# Antibody substitutions against a DUF2283 domain-containing protein

Target, a DUF2283 domain-containing protein: MKLHVVYNKDGDIVAAARVDTTAPVRIRPNADEQAGHRAADVYVPAEYHHYDLAGVCQNLKVDVKSKSPDLKPKD

Starting antibody Fv, numbered sequentially along each chain: VH: EVQLVESGGGLVQPGGSLRLSCAASGFTISDVFIHWVRQAPGKGLEWVAYISTDLDSISYADSVKGRFTISADTSKNTAYLQMNSLRAEDTAVYYCARGGGGFGSVRGLDYWGQGTLVTVSS VL: DIQMTQSPSSLSASVGDRVTITCRASQSVRYLVAWYQQKPGKAPKLLIYSASNLQSGVPSRFSGSRSGTDFTLTISSLQPEDFATYYCQQSAKIPLTFGQGTKVEIK

This is the structural model for those sequences.
Amino acid sequence: MKLHVVYNKDGDIVAAARVDTTAPVRIRPNADEQAGHRAADVYVPAEYHHYDLAGVCQNLKVDVKSKSPDLKPKD
Amino acid sequence: EVQLVESGGGLVQPGGSLRLSCAASGFTISDVFIHWVRQAPGKGLEWVAYISTDLDSISYADSVKGRFTISADTSKNTAYLQMNSLRAEDTAVYYCARGGGGFGSVRGLDYWGQGTLVTVSS
Amino acid sequence: DIQMTQSPSSLSASVGDRVTITCRASQSVRYLVAWYQQKPGKAPKLLIYSASNLQSGVPSRFSGSRSGTDFTLTISSLQPEDFATYYCQQSAKIPLTFGQGTKVEIK
Repeated sequence: MKLHVVYNKDGDIVAAARVDTTAPVRIRPNADEQAGHRAADVYVPAEYHHYDLAGVCQNLKVDVKSKSPDLKPKD
Repeated sequence: EVQLVESGGGLVQPGGSLRLSCAASGFTISDVFIHWVRQAPGKGLEWVAYISTDLDSISYADSVKGRFTISADTSKNTAYLQMNSLRAEDTAVYYCARGGGGFGSVRGLDYWGQGTLVTVSS
Repeated sequence: DIQMTQSPSSLSASVGDRVTITCRASQSVRYLVAWYQQKPGKAPKLLIYSASNLQSGVPSRFSGSRSGTDFTLTISSLQPEDFATYYCQQSAKIPLTFGQGTKVEIK
């Protein structure tokens, strides 16, 4: 499962959308550059595939210290 | 009125197959996760599998991988559990239950069916 | 896999008693624990989600709390309809796992 996530400098997810590579039009949340937000495509680890989009935003974050953007549990 | 109704349980010999159905009403199954949870007689609860059609997401417990297949027919608002290569330890009441979708996928299983008994015996 | 260790396995109590059931996770599950009630021959019923949130339609005598990886279900004043088996369940990681259950019986 692949998500497009918008996150702040601490890795907190402020918006997410499923990446549907079969759709003719891709809908993605925009990063607010004035707020310091970043965007990335991330793969959800299999152990978290039972999270819906709200669950991802509420319970997972981007690991901003890793070389690639990965999801991990919030503290 | 949210409701889940399981059917398809019965007596089957080891190595046999059975297909369980979970008919949903009062909500659209594509909006949620549907889980199967089983309970052996006199024992606790064991999670078996889930499906989310909206997220194209399926997962199985290790004890059933390769033998069980979860699926859904959104036009019938029904989920299925195809159980192949059944073993004595698969004997249980099988529940379908709802989670996720707008209610948070991790907020537990808020509605359960009545269960259907599967007995695997010679 | 995350193990949920529930205690006690059973208890006897009287109507009006305060009942406490505990559940320990083998690793962090944050607040992602639910509690269920199950009566004989019936499906489980969700009581508490996210450690401390009362499910709609559940009486206020039920409450949940968390301290680290320790989770507690409390029934403040036991009623005749509360004699049942109770399960905790973590939803932080697949596979979803349940405690082994606590049977609450009439003294």

All structures and binding outcomes here are computed predictions, not assay results.

## Heavy-chain Y50L

Problem: Is the heavy-chain Y50L mutant predicted to be better than, worse than or tied with the starting design?

Solution: Better. In CDR-H2, tyrosine lies against target H49 and H50 and hydrogen-bonds to their backbone. Leucine keeps only the contact with target H50, but neighbours close in: heavy-chain F33 reaches target Y51, light-chain I94 reaches target H49, and light-chain L96 reaches target H50. The smaller side chain may allow a snugger fit. This mutant becomes the running best.

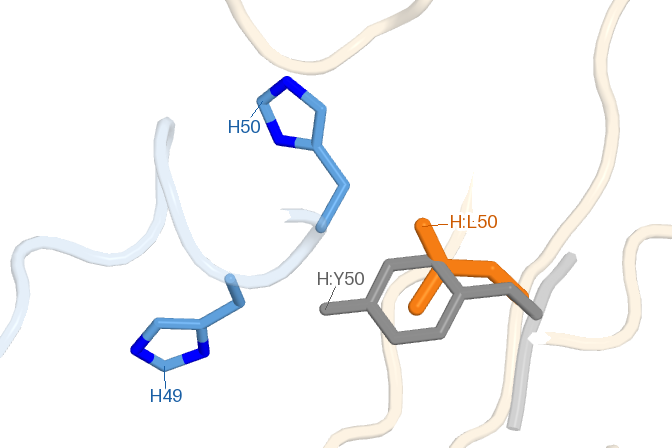
Heavy-chain Y50L beside target H49 and H50, with the old side chain gray, the new one orange and target residues blue. The close-ups each come from a single predicted structure, whose polar contacts are dashed; the text follows the consensus of the predictions, so the two can differ.

## Heavy-chain D56H

Problem: Is the heavy-chain D56H mutant a poorer binder than the running best?

Solution: No, it is predicted to be about equivalent. The CDR-H2 aspartate forms a salt bridge with target R18, whereas histidine makes no lasting contact. The bridge therefore seems to contribute little. Aspartate stays.

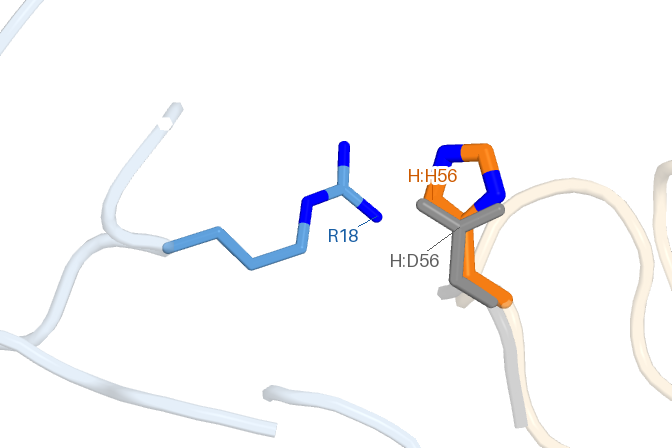
Heavy-chain D56H near target R18.

## Heavy-chain F103G

Problem: Is complex formation favoured or disfavoured by heavy-chain F103G?

Solution: Favoured, in the prediction. The CDR-H3 phenylalanine only grazes target D52. Glycine lightly brushes target H50, Y51, D52, A54 and G55, and heavy-chain S105 gains contact with target H50. Removing a bulky, little-used ring and freeing the backbone may let the loop settle closer. The substitution joins the running best.

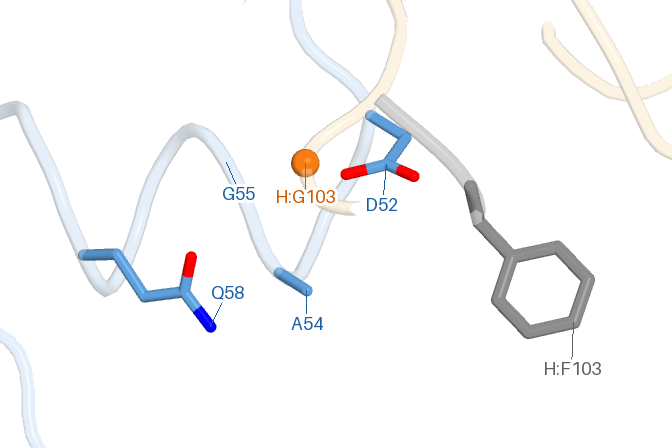
Heavy-chain F103G near target D52, A54, G55 and Q58, with the old binder laid onto the new pose.

## Heavy-chain V106L and light-chain A92L

Problem: Is heavy-chain V106L/light-chain A92L an upgrade?

Solution: Yes, a predicted upgrade. At heavy-chain 106 in CDR-H3, leucine keeps valine's contact with target Y51 and extends to N59 in a target helix. At light-chain 92 in CDR-L3, leucine keeps alanine's backbone hydrogen bond to target Y51 and adds contact with target P73. Both longer side chains plausibly bury more surface, though the credit cannot be divided. Both are carried forward.

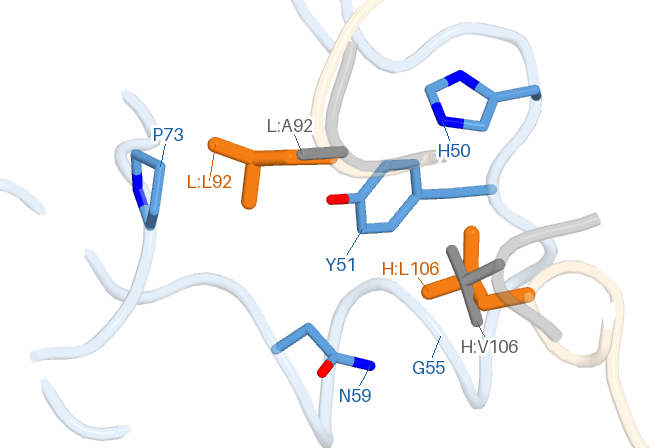
Heavy-chain V106L/light-chain A92L around target Y51, N59 and P73.

## Heavy-chain F33Y and light-chain I94R

Problem: Is binding better after heavy-chain F33Y/light-chain I94R, or not?

Solution: Not. It is predicted to be far worse. In the running best, heavy-chain F33 in CDR-H1 rests against target H50, Y51 and D52. Light-chain I94 in CDR-L3 meets target E47, H49 and H50, with a backbone-to-backbone hydrogen bond to E47. The mutant has no reliable modelled pose, so its contacts are unknown. An added hydroxyl or a long, charged side chain could disturb this close fit. Neither is kept.

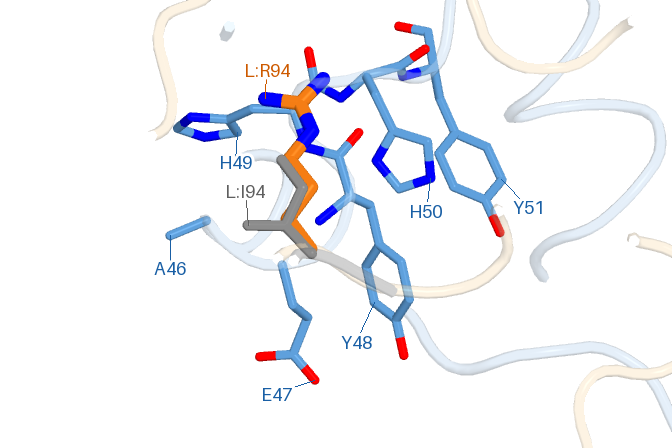
Light-chain I94R near target E47, H49 and H50, with the mutant laid onto the earlier design's pose.

## Light-chain L92S/K93G

Problem: How would binding shift if the binder took on light-chain L92S/K93G?

Solution: It would likely weaken greatly. Serine retains the backbone hydrogen bond to target Y51 but loses leucine's contact with target P73. Lysine lies along target E47 and Y48, while glycine only skims E47 and H50. Stripping side-chain contact from adjacent CDR-L3 positions probably explains the drop, with each one's share unknown. The running best stands.

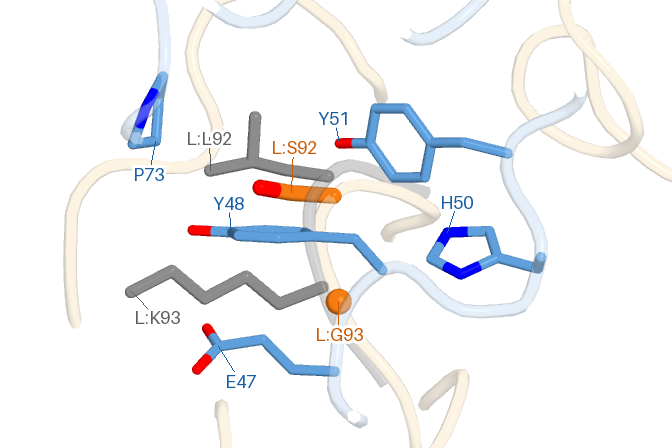
Light-chain L92S/K93G near target E47, Y48, Y51 and P73.

## Heavy-chain S59G and light-chain L92N

Problem: Does the heavy-chain S59G/light-chain L92N mutant come out better, worse or tied?

Solution: Far worse, by prediction. The CDR-H2 serine has only glancing contact with target A46 and H49, while the light-chain leucine engages target Y51 and P73. The mutant cannot be placed on the target with confidence. Glycine might loosen CDR-H2 and asparagine might suit the proline poorly, but this pair cannot separate those ideas. Both are dropped.

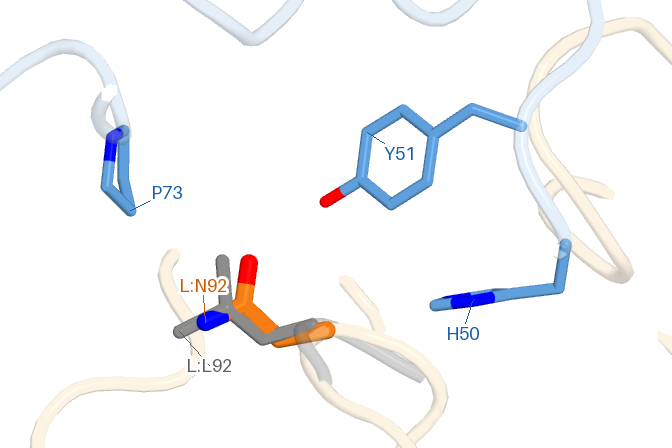
Light-chain L92N near target H50, Y51 and P73, with the mutant laid onto the earlier design's pose.

## Heavy-chain L106R

Problem: Does heavy-chain L106R make a poorer binder than the running best?

Solution: Yes, a poorer one is predicted. Leucine spans target Y51 and N59. Arginine gives up both to lie against target Q58 and hydrogen-bond with it. The new polar contact apparently fails to repay the lost packing, so leucine stays.

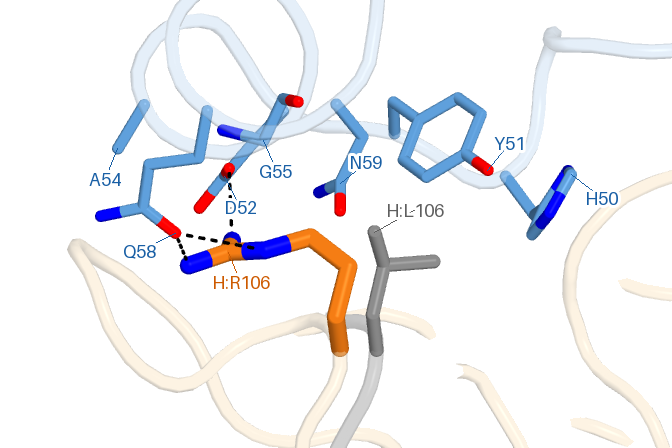
Heavy-chain L106R among target Y51, Q58 and N59.

## Light-chain L92G/K93Q

Problem: Does light-chain L92G/K93Q favour or disfavour complex formation?

Solution: It is predicted to disfavour it strongly. Glycine preserves the backbone hydrogen bond to target Y51 but has no side chain to reach target P73. Glutamine loses lysine's hold on target E47 and Y48, merely brushing E47 and H50. Losing a positive charge beside the glutamate may also matter. As with light-chain L92S/K93G, the backbone bond seems insufficient by itself. Neither substitution is kept.

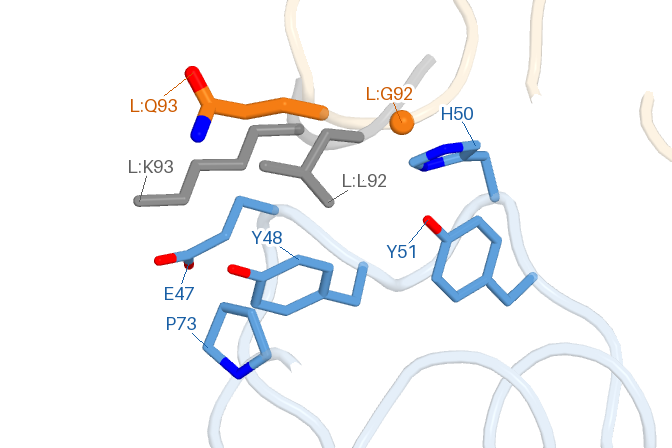
Light-chain L92G/K93Q near target E47, Y48, Y51 and P73.

## Light-chain L32T

Problem: Does light-chain L32T count as an upgrade?

Solution: No, a predicted downgrade. The CDR-L1 leucine makes only faint contact with target Y51 and N59, and threonine makes none that persists. So small a change does not clearly explain the result, though leucine may support neighbouring loops. It is retained.

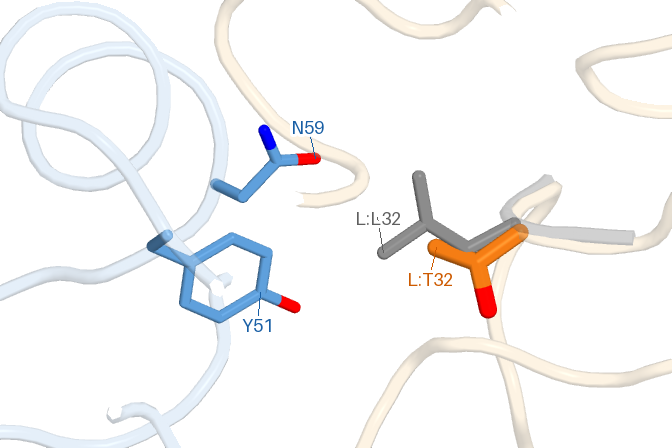
Light-chain L32T near target Y51 and N59.

## Light-chain L92N

Problem: Is binding better after light-chain L92N alone, or not?

Solution: Not. The prediction is worse. Asparagine keeps the backbone hydrogen bond to target Y51 and adds another bond to that residue, but leaves target P73. Light-chain R30 gains packing against target N59 while heavy-chain L106 loses it. Nonpolar contact seems more valuable here than the extra bond. The drop is milder than with heavy-chain S59G included, suggesting that glycine added harm in that pair. Leucine stays.

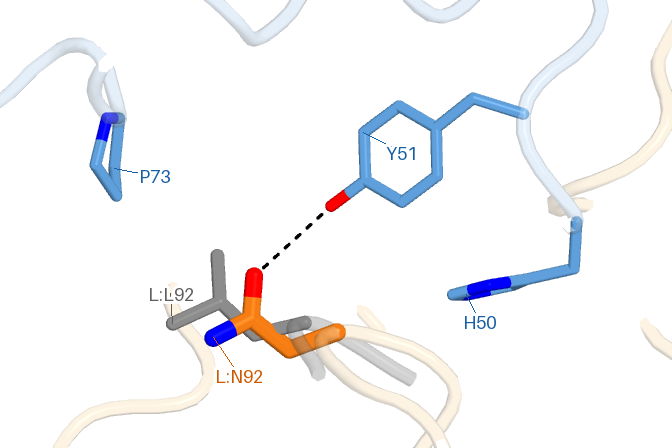
Light-chain L92N beside target H50, Y51 and P73.

## Light-chain L92D

Problem: How would light-chain L92D shift binding?

Solution: It would probably weaken by a large margin. Like asparagine, aspartate keeps the backbone bond and adds a hydrogen bond to target Y51 while losing target P73. Light-chain R30 also stops lying against target K74. Since the similarly shaped asparagine costs less, partly burying a negative charge may add a penalty. The running best is unchanged.

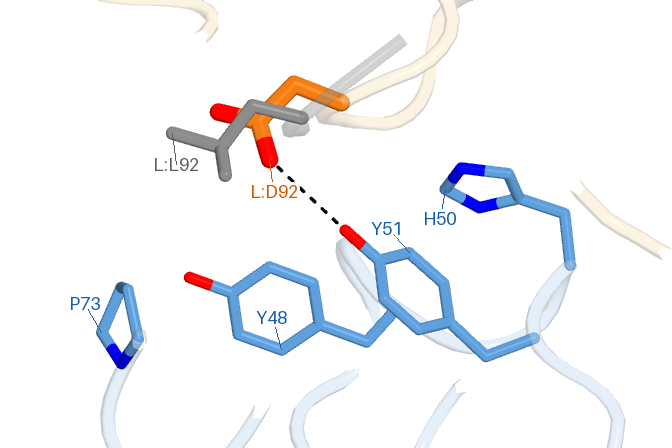
Light-chain L92D beside target Y48, H50, Y51 and P73.

## Light-chain R30E

Problem: Which tag fits the light-chain R30E mutant: better, worse or tie?

Solution: Worse, and predicted to be far worse. The CDR-L1 arginine hydrogen-bonds to target N59 and to the backbone of target K74, and also rests against K74. With glutamate, no dependable pose emerges. Glutamate is shorter, cannot donate those hydrogen bonds and may be repelled by nearby target D75. Arginine stays.

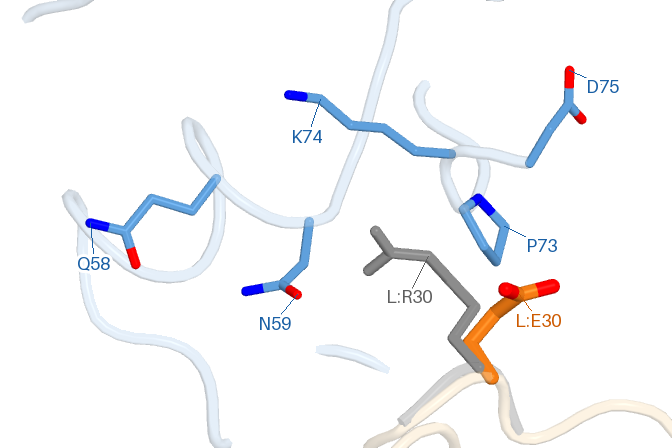
Light-chain R30E near target N59, K74 and D75, with the mutant laid onto the earlier design's pose.

## Heavy-chain L50Y and light-chain R30D

Problem: Is the heavy-chain L50Y/light-chain R30D mutant a poorer binder than the running best?

Solution: Yes, it is predicted to be much poorer. Tyrosine returns in place of the leucine touching target H50, and aspartate replaces the arginine bonded to target N59 and K74. The pose is too uncertain to show new contacts. Earlier single substitutions favour leucine over tyrosine and arginine over an acidic residue at these sites, so both may contribute. Neither is adopted.

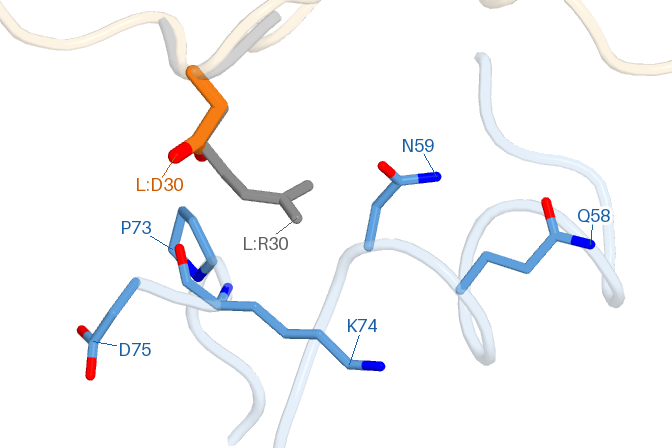
Light-chain R30D near target N59, K74 and D75, with the mutant laid onto the earlier design's pose.

## Light-chain L96T

Problem: Is complex formation favoured or disfavoured by light-chain L96T?

Solution: Neither; predicted formation is about the same. The CDR-L3 leucine touches target H50, and threonine has no stable contact. Several other binder residues surround that histidine, which may make this contact dispensable. The running best keeps leucine.

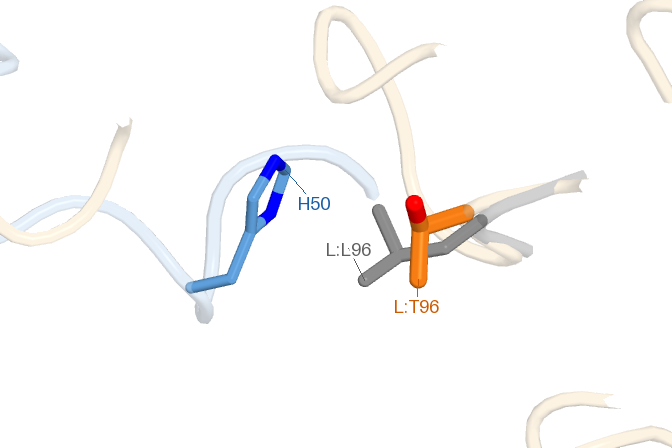
Light-chain L96T near target H50.

## Light-chain S91G

Problem: Is light-chain S91G an upgrade?

Solution: No, more of a sidegrade in the prediction. This CDR-L3 position hydrogen-bonds to target H50 through its backbone, and glycine does so just as serine does. The side chain appears to matter little. Serine stays.

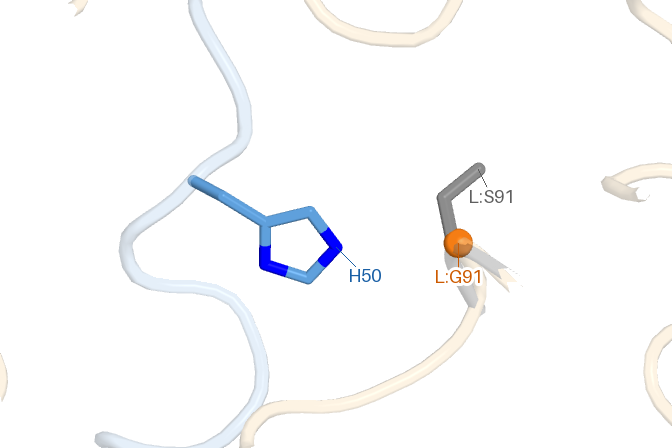
Light-chain S91G beside target H50.

## The overall best design

The best design combines heavy-chain Y50L/F103G/V106L with light-chain A92L. It is predicted to bind far better than the starting design, with moderate confidence in the modelled interface.

Final sequence: VH: EVQLVESGGGLVQPGGSLRLSCAASGFTISDVFIHWVRQAPGKGLEWVALISTDLDSISYADSVKGRFTISADTSKNTAYLQMNSLRAEDTAVYYCARGGGGGGSLRGLDYWGQGTLVTVSS VL: DIQMTQSPSSLSASVGDRVTITCRASQSVRYLVAWYQQKPGKAPKLLIYSASNLQSGVPSRFSGSRSGTDFTLTISSLQPEDFATYYCQQSLKIPLTFGQGTKVEIK

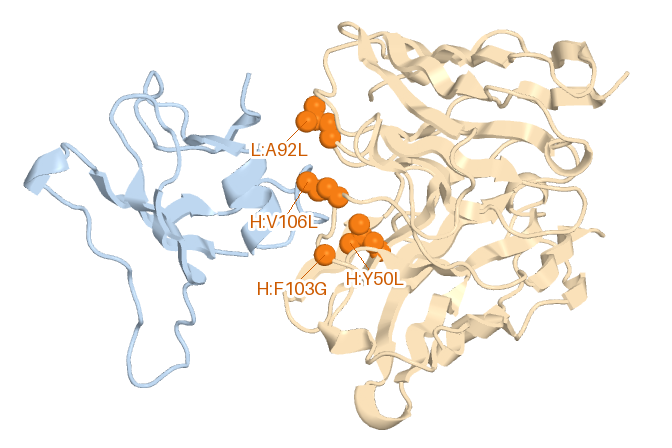
The whole final complex, with the target pale blue, the binder pale orange and side chains that differ from the start as orange spheres.

## What this target wants from a binder

The predictions favour close, largely nonpolar packing around the target loop from E47 to D52. Heavy-chain F33 and L50 and light-chain I94 gather around target H50. Leucine at heavy-chain 106 spans target Y51 and N59, and leucine at light-chain 92 reaches target P73. Glycine is preferred over phenylalanine at heavy-chain 103, and in the final model nearby heavy-chain S105 hydrogen-bonds to target H50 and D52.

Arginine is favoured at light-chain 30, where it donates hydrogen bonds to target N59 and K74, and leucine is preferred over threonine at light-chain 32. Light-chain K93, which lies along target E47 and Y48, looks worth keeping, as do heavy-chain F33 and light-chain I94, although these were changed only in pairs. Heavy-chain 56 and light-chain 91 and 96 each tolerate the one substitution tried.

The predictions argue against acidic residues at light-chain 30 or 92, against stripping the side chains from light-chain 92 and 93 together, and against trading leucine's packing at light-chain 92 or heavy-chain 106 for an extra hydrogen bond.